# Nanobody mutants against a betaproteobacterial ATPase

The starting design is a nanobody modelled against the helical surface of an ATPase with chaperone activity from Betaproteobacteria, possibly a single domain of it.

Target: MSESQSMPVPGSFLALYEHARHGPRVPMREIIERHEFCEDLAGMMREPARALLHEMGITESDVLERCHRGLLDPGSGLSRAEADWVVRRLAELLA

Starting nanobody: QVQLQESGGGLVQAGGSLRLSCAASGSILIIEITGWYRQAPGKQRELLASIESSGSTNYADSVKDRFTISRDNAKNTVYLQINSLKPEDTAVYYCNSLITIRDLYLYLYWGQGTQVTVSS

The two are predicted to dock like this:
């Protein structure tokens, strides 16, 4: 199937835009694009995270924290909410 | 401490080719994976290709016939060969890398981008 088809945006990602309290000023097309970016990033992190899990003394929660700290670096291009989401998505992908 | 620098962009006629470079420098233990993205005006960055430390590659369907990602471990450099360029390929091209440093922390670094402009 071609990449031209949109993935459904999960409720967990929609929630990042706080549409219930602050109003949904961000267009849905932008939300779809940011979700796709974050999903791709989580997918890219999957194998590097697995490699770290094989290091002595490293747990899944430790790996996820190390990934999270890296994503929170200002140069990542992610908001804090997006970084949090990517790590939760990565945890799902590692399960 | 770690820096990524893209190079190789420029102005090229439709049908031409460019080789983009993403050179990593600094205190690096392992470059786990490098991705190449592009961002056209008014659009979000899109992932085009990635390459893992193992050599495994992945491509977006839209570019898999024309783009090739490769790496040179001795130079800590990842390349993106972009062939049969079209005006719609005009964008700023960025690389990012997930890099492990000495304390086993995994960081995401981005380059500053290199402009590719394809004229008809």
């Amino acid at each position: 199937m071609s990449e031209s088809q949109s993935m459904p945006v999960p409720g967990s990602f929609l929630a990042l835009y706080e549409h219930a309290r602050h109003g949904p000023r961000v267009p849905m097309r932008e939300i779809i694009e940011r979700h796709e970016f974050c999903e791709d990033l989580a997918g890219m992190m999957r194998e590097p995270a697995r490699a770290l899990l094989h290091e002595m003394g490293i747990t899944e929660s430790d790996v996820l924290e190390r990934c999270h700290r890296g994503l929170l670096d200002p140069g990542s291009g992610l908001s804090r909410a997006e970084a949090d989401w990517v790590v939760r998505r990565l945890a799902e992908l590692l399960a | 401490q770690v820096q990524l620098q893209e190079s190789g962009g420029g102005l090229v006629q439709a049908g031409g080719s460019l080789r983009l470079s993403c050179a990593a420098s600094g205190s690096i233990l392992i470059i786990e994976i490098t991705g190449w993205y592009r961002q056209a005006p008014g659009k979000q960055r899109e992932l085009l290709a990635s390459i893992e430390s193992s050599g495994s590659t992945n491509y977006a369907d839209s570019v898999k016939d024309r783009f090739t990602i490769s790496r040179d471990n001795a130079k800590n450099t990842v390349y993106l060969q972009i062939n049969s360029l079209k005006p719609e390929d005009t964008a700023v091209y960025y690389c990012n890398s997930l890099i492990t440093i000495r304390d086993l922390y995994l960081y995401l670094y981005w380059g500053q981008g290199t402009q590719v402009t394809v004229s008809s």

Numbering is sequential along each chain, not by an antibody scheme. CDR3 lies across the target's Leu41, Met45, Leu52 and the stretch from Arg66 to Leu71. CDR1 meets target Met44 and Pro48, while framework residues Tyr37 and Trp110 rest against target Phe37.

All structures and binding effects here, however plausible, are computed rather than measured. Each mutant is compared with the baseline, the best design so far. Mutated residues always belong to the binder.

## 1. Position 33

Valine goes in place of CDR1's Ile33, which touches target Met44 and Pro48. The predicted effect is a large improvement in binding, and this becomes the baseline. Valine keeps both contacts, and binder Leu98 now reaches Met44 too. The shorter side chain may let the surfaces settle together.

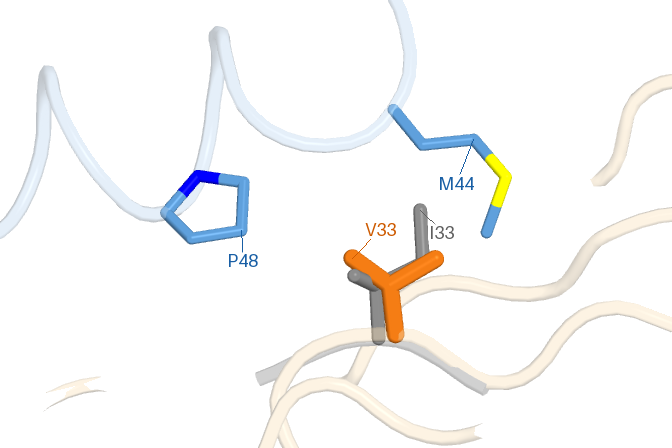
Valine in place of Ile33 beside Met44 and Pro48, with the old side chain gray, the new one orange and target residues blue. The close-ups each come from a single predicted structure, whose polar contacts are dashed; only those that persist from model to model count as bonds in the text.

## 2. Positions 105 and 108

Histidine goes in place of Tyr105, which lies against target Arg66 and Arg69, and valine in place of Leu108, which touches target Leu41, Leu71 and Ser76. The mutant shows unchanged predicted binding, so the baseline stays. Histidine's ring still meets both arginines. Valine keeps only Ser76, without an evident net cost.

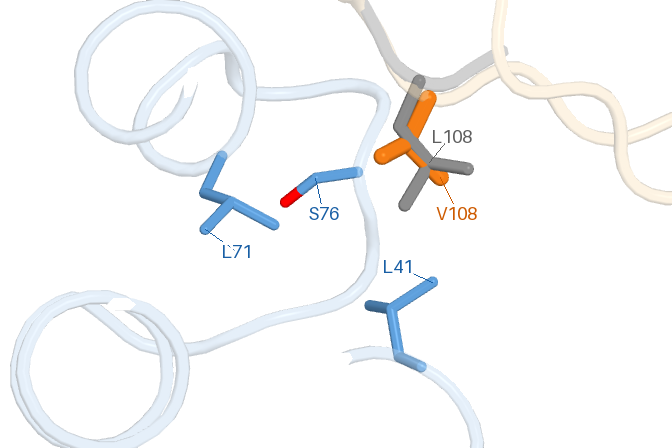
Valine in place of Leu108, with target Leu41, Leu71 and Ser76.

## 3. Positions 32 and 98

Glutamine goes in place of Glu32, beside target Pro48, and isoleucine in place of Leu98, on target Met44 and Met45. Carrying both, the binder is expected to bind like the baseline, and neither is kept. The old contacts survive and isoleucine adds Pro48, suggesting that this greasy patch accepts either shape.

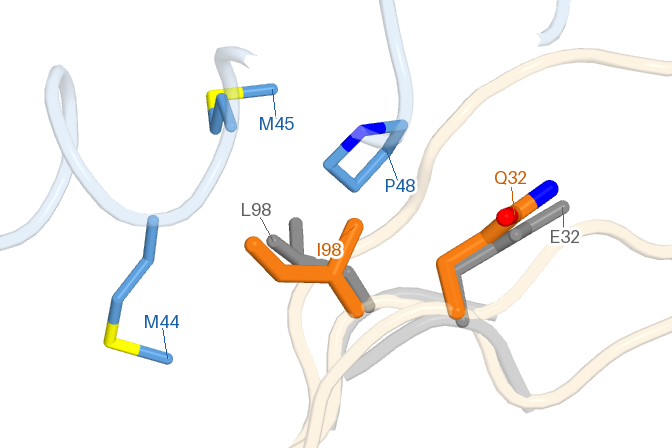
Isoleucine in place of Leu98 and glutamine in place of Glu32, with target Met44, Met45 and Pro48.

## 4. Positions 33 and 58

Consider tyrosine in place of Val33, on target Met44 and Pro48, with lysine in place of CDR2's Asn58, which has no steady contact. The pair worsens predicted binding and is dropped. Tyrosine loses Pro48, and binder Leu47 leaves target Asp40 and Met44. The ring may wedge the surfaces apart, though lysine, which makes no steady contact, could contribute.

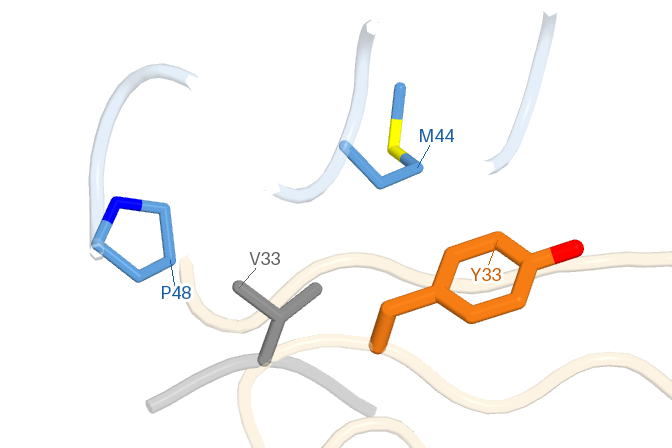
Tyrosine in place of Val33, with target Met44 and Pro48.

## 5. Positions 98 and 107

Tyrosine goes in place of Leu98, on target Met44 and Met45, and leucine in place of Tyr107, on target Gly70 and Asp73. Predicted affinity holds, as does the baseline. Tyr98 keeps both methionines and hydrogen-bonds to the target's Leu41 backbone, while Leu107 only grazes Gly70. A gain and a loss may cancel.

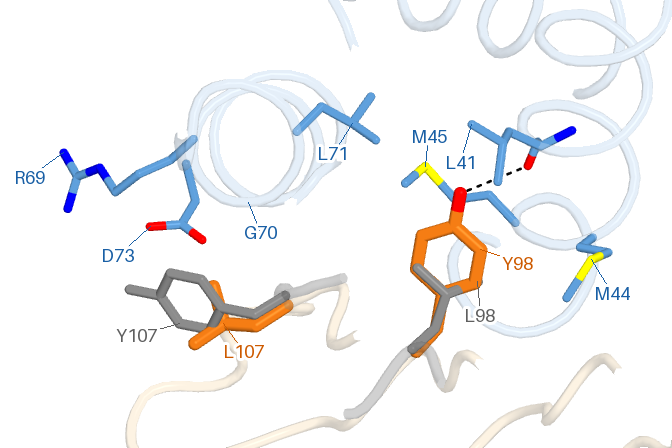
Tyrosine in place of Leu98 and leucine in place of Tyr107, with target residues including Leu41, Met44, Met45 and Gly70.

## 6. Position 101

Glycine goes in place of Ile101, a CDR3 residue without a steady target contact. The mutant is predicted to be a stronger binder and becomes the baseline. Glycine makes no contact either. Binder Leu106 gains target Met45, but other contacts fade, including binder Leu108 on target Leu71. The contacts do not explain the gain; perhaps glycine eases the loop's turn.

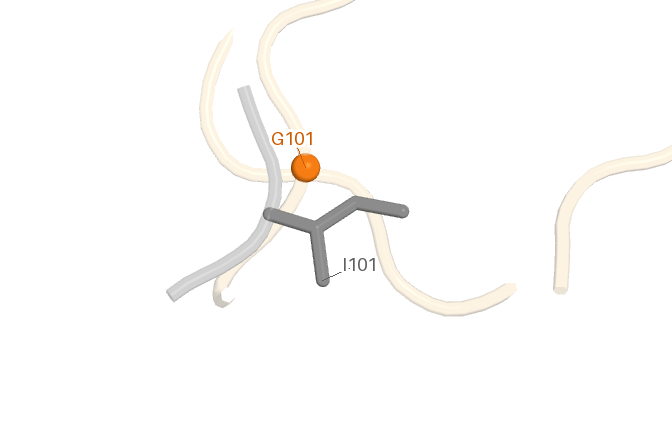
Glycine in place of Ile101, with no target residue close enough to draw.

## 7. Position 58

Aspartate goes in place of Asn58, which has no lasting hold on the target. This does essentially nothing to computed binding and is not kept. The new charge finds no steady partner, which probably explains the indifference.

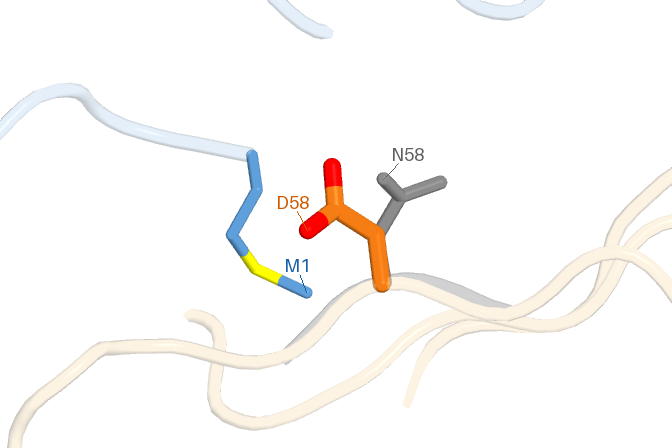
Aspartate in place of Asn58, with target Met1.

## 8. Position 104

Tyrosine goes in place of Leu104, which touches target Met56 and hydrogen-bonds through its backbone to target Arg66. Modelled binding is unchanged, and leucine stays. Both interactions persist, as is reasonable when one needs only the main chain and the other a nonpolar surface.

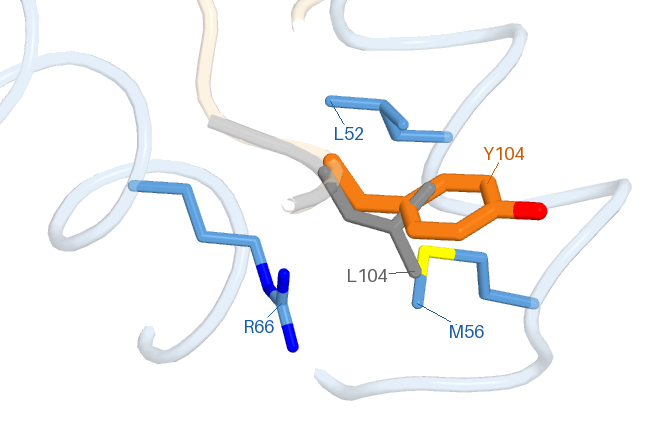
Tyrosine in place of Leu104, with target Leu52, Met56 and Arg66.

## 9. Position 105

Glutamate goes in place of Tyr105, which lies against target Arg66 and Arg69 and hydrogen-bonds to the latter. The binder is predicted to bind far worse, and the mutation is discarded. No reliable pose emerges, so new contacts are unknown. Since histidine is tolerated, these arginines may favor a flat ring over an opposite charge.

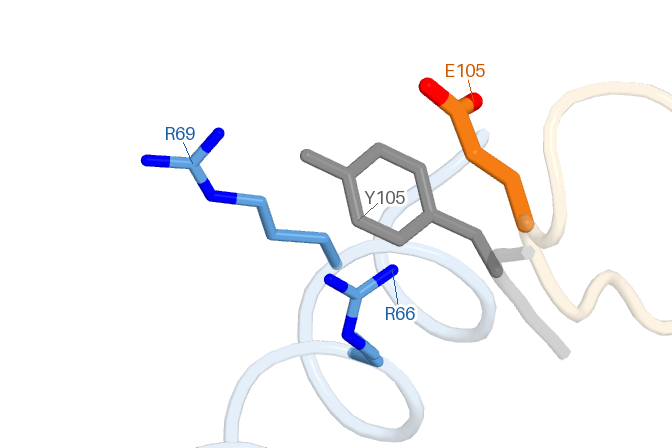
Glutamate in place of Tyr105, laid onto the earlier design's pose, with target Arg66 and Arg69.

## 10. Positions 50 and 59

Consider aspartate in place of Ser50, which skims target Met44, and methionine in place of Tyr59, which has no steady contact. The pair leaves predicted binding alone and is not retained. Neither new residue engages the target, suggesting that this part of CDR2 is peripheral.

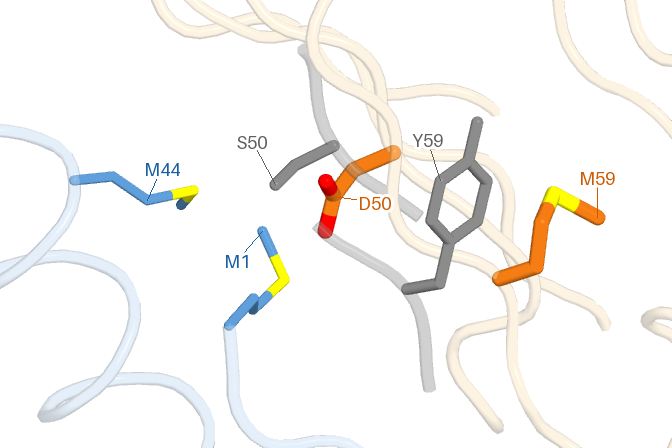
Aspartate in place of Ser50 and methionine in place of Tyr59, with target Met1 and Met44.

## 11. Positions 30 and 100

Arginine goes in place of Ile30 and isoleucine in place of Thr100; neither original has a steady contact. Predicted affinity increases, and both enter the baseline. Arg30 forms a salt bridge with target Glu55, Ile100 covers target Leu52, and binder Leu108 gains a backbone-to-backbone hydrogen bond with target Ser76. Both mutations suit their neighbors chemically, but their contributions cannot be separated.

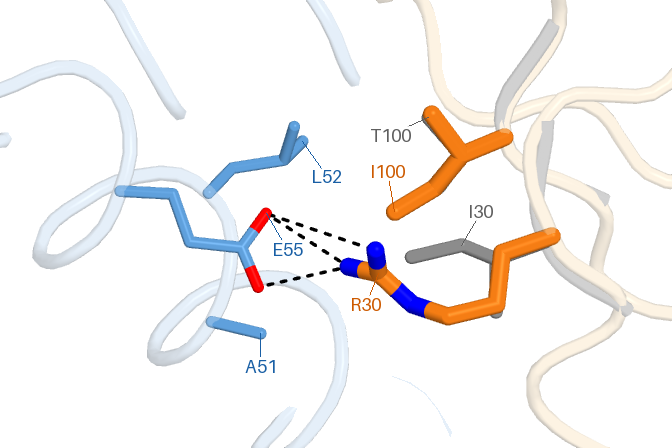
Arginine in place of Ile30 and isoleucine in place of Thr100, with target Ala51, Leu52 and Glu55.

## 12. Position 50

Leucine goes in place of Ser50, at the fringe of target Met44. The mutant is expected to bind no differently, so serine stays. Leucine reaches Met44 while binder Leu47 loses it, apparently trading one contact for another.

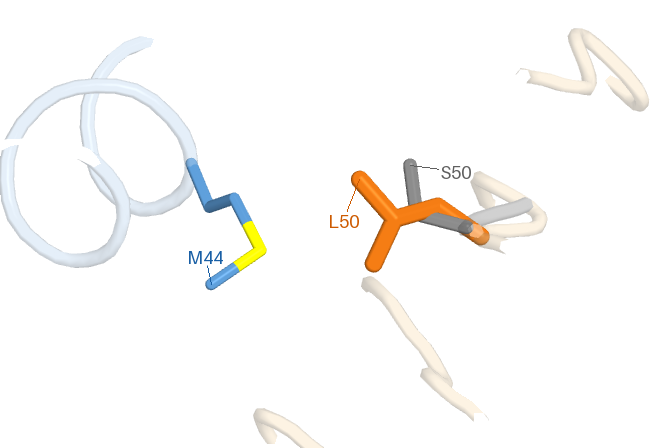
Leucine in place of Ser50, with target Met44.

## 13. Positions 106 and 108

Valine goes in place of Leu106, on target Met45, Pro48 and Cys67. Asparagine goes in place of Leu108, which touches target Leu41 and Ser76 and shares a backbone hydrogen bond with Ser76. Together they reduce predicted binding and are dropped. Valine keeps its partners, adding target Leu52 and a backbone bond to target Arg66. Asparagine loses Leu41 and the Ser76 bond, making it the likelier cause, though it is not tested alone.

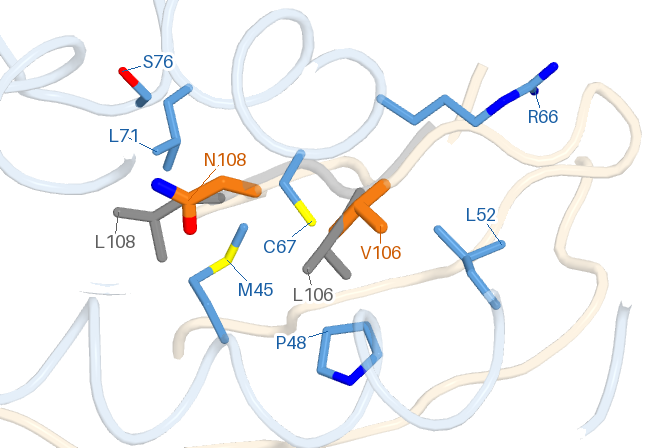
Valine in place of Leu106 and asparagine in place of Leu108, with target residues including Met45, Pro48, Cys67 and Ser76.

## 14. Position 32

Glutamine alone goes in place of Glu32, against target Pro48. The mutant shows unchanged computed binding and is not kept. Glutamine preserves the contact, so the negative charge seems dispensable.

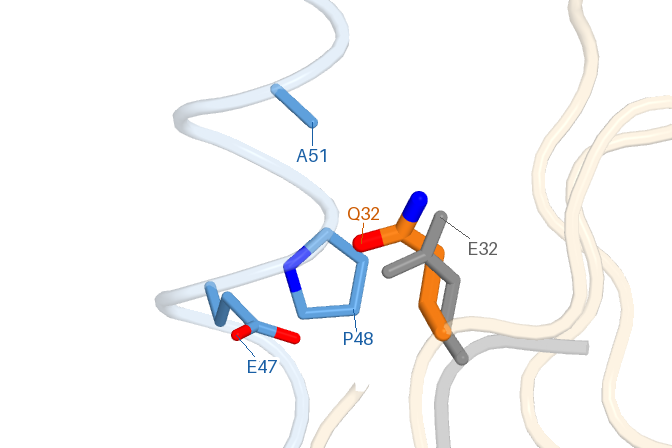
Glutamine in place of Glu32, with target Glu47, Pro48 and Ala51.

## 15. Position 30

Lysine goes in place of Arg30, the salt-bridge partner of target Glu55. Carrying it, the binder is predicted to bind like the baseline, and arginine stays. The bridge survives, suggesting that either positive side chain serves.

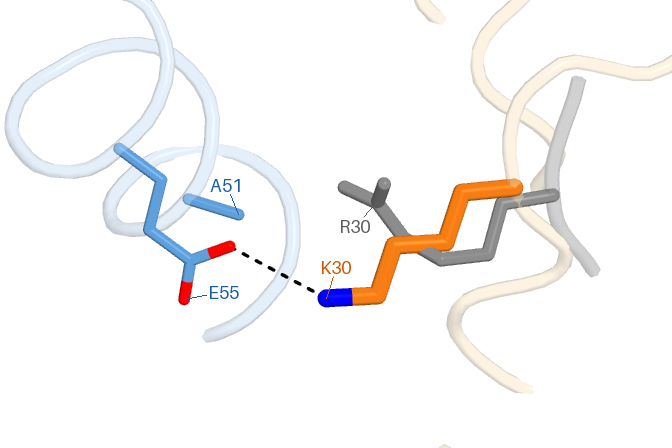
Lysine in place of Arg30, with target Ala51 and Glu55.

## 16. Position 106

Consider phenylalanine in place of Leu106, which nestles among target Met45, Pro48 and Cys67. It sharply worsens predicted binding and is discarded. The ring adds target Ala49 and Leu52, and the backbone bonds to target Arg66. Yet binder Arg30 loses its bridge to target Glu55, and binder Leu47 leaves target Met44. The extra bulk probably displaces the binder despite the richer local contacts.

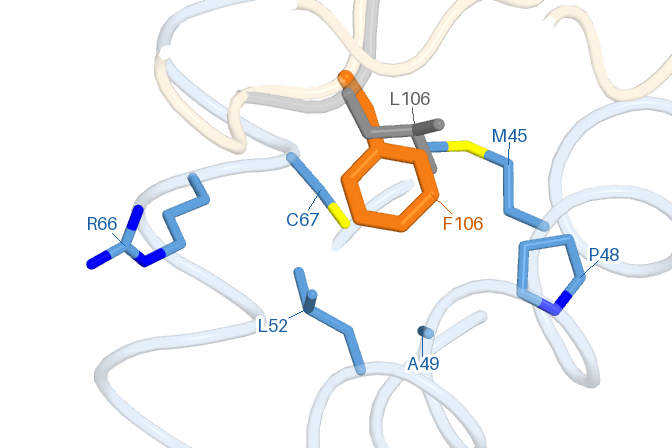
Phenylalanine in place of Leu106, with target residues including Met45, Pro48, Ala49, Leu52 and Cys67.

## 17. Position 108

Glutamine goes in place of Leu108, which touches target Leu41 and Ser76 and pairs with the Ser76 backbone. Predicted affinity decreases, and leucine stays. Glutamine retains Leu41 and hydrogen-bonds to the Ser76 backbone, but the backbone pairing goes, as does binder Trp110's bond to Ser76. Alongside the valine and asparagine mutants, this suggests a preference for nonpolar side chains here.

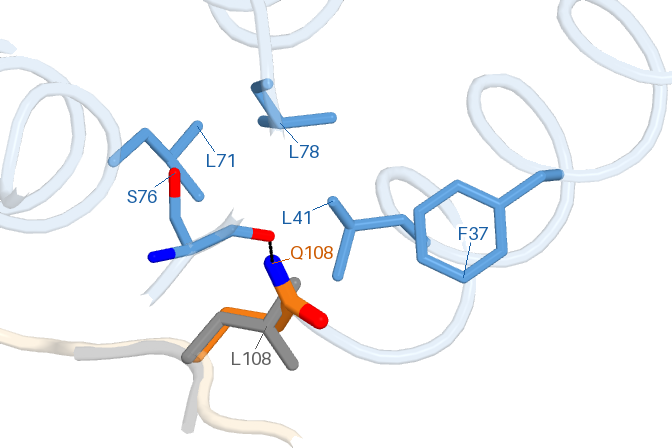
Glutamine in place of Leu108, with target Phe37, Leu41, Leu71, Ser76 and Leu78.

## The best design and what the target wants

The best design is mutant 11, carrying Arg30, Val33, Ile100 and Gly101. It has a confident modelled interface and is predicted to bind far better than the start.

Final nanobody: QVQLQESGGGLVQAGGSLRLSCAASGSILRIEVTGWYRQAPGKQRELLASIESSGSTNYADSVKDRFTISRDNAKNTVYLQINSLKPEDTAVYYCNSLIIGRDLYLYLYWGQGTQVTVSS

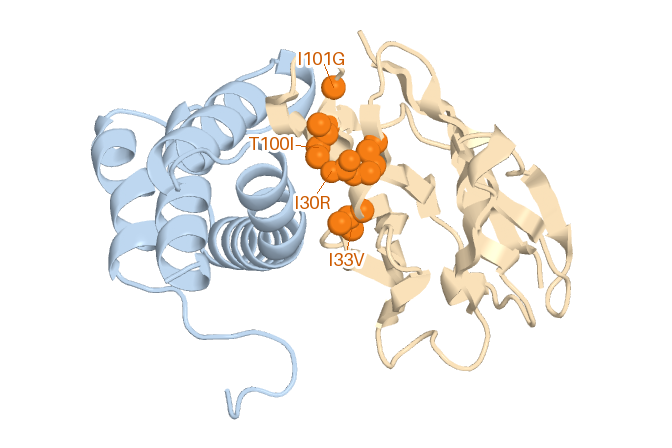
The final complex, with the target pale blue, the binder pale orange and side chains that differ from the start as orange spheres.

The predictions favor modest nonpolar side chains on the target's hydrophobic face: binder Val33 at Met44, Leu98 at Met44 and Met45, Leu106 among Met45, Pro48 and Cys67, and Leu108 at Leu41. They also favor a ring at binder position 105 against the target's arginines, glycine at 101, and a positive residue at 30 facing target Glu55 together with Ile100 on target Leu52. Binder Tyr37 and Trp110, on target Phe37, remain in the interface but are untested.

Binder positions 32, 50, 58, 59, 98, 104 and 107 tolerate some substitutions, several tested only in pairs. The predictions argue against phenylalanine at 106, glutamate at 105, polar amides at 108 and, less certainly, a large ring at 33.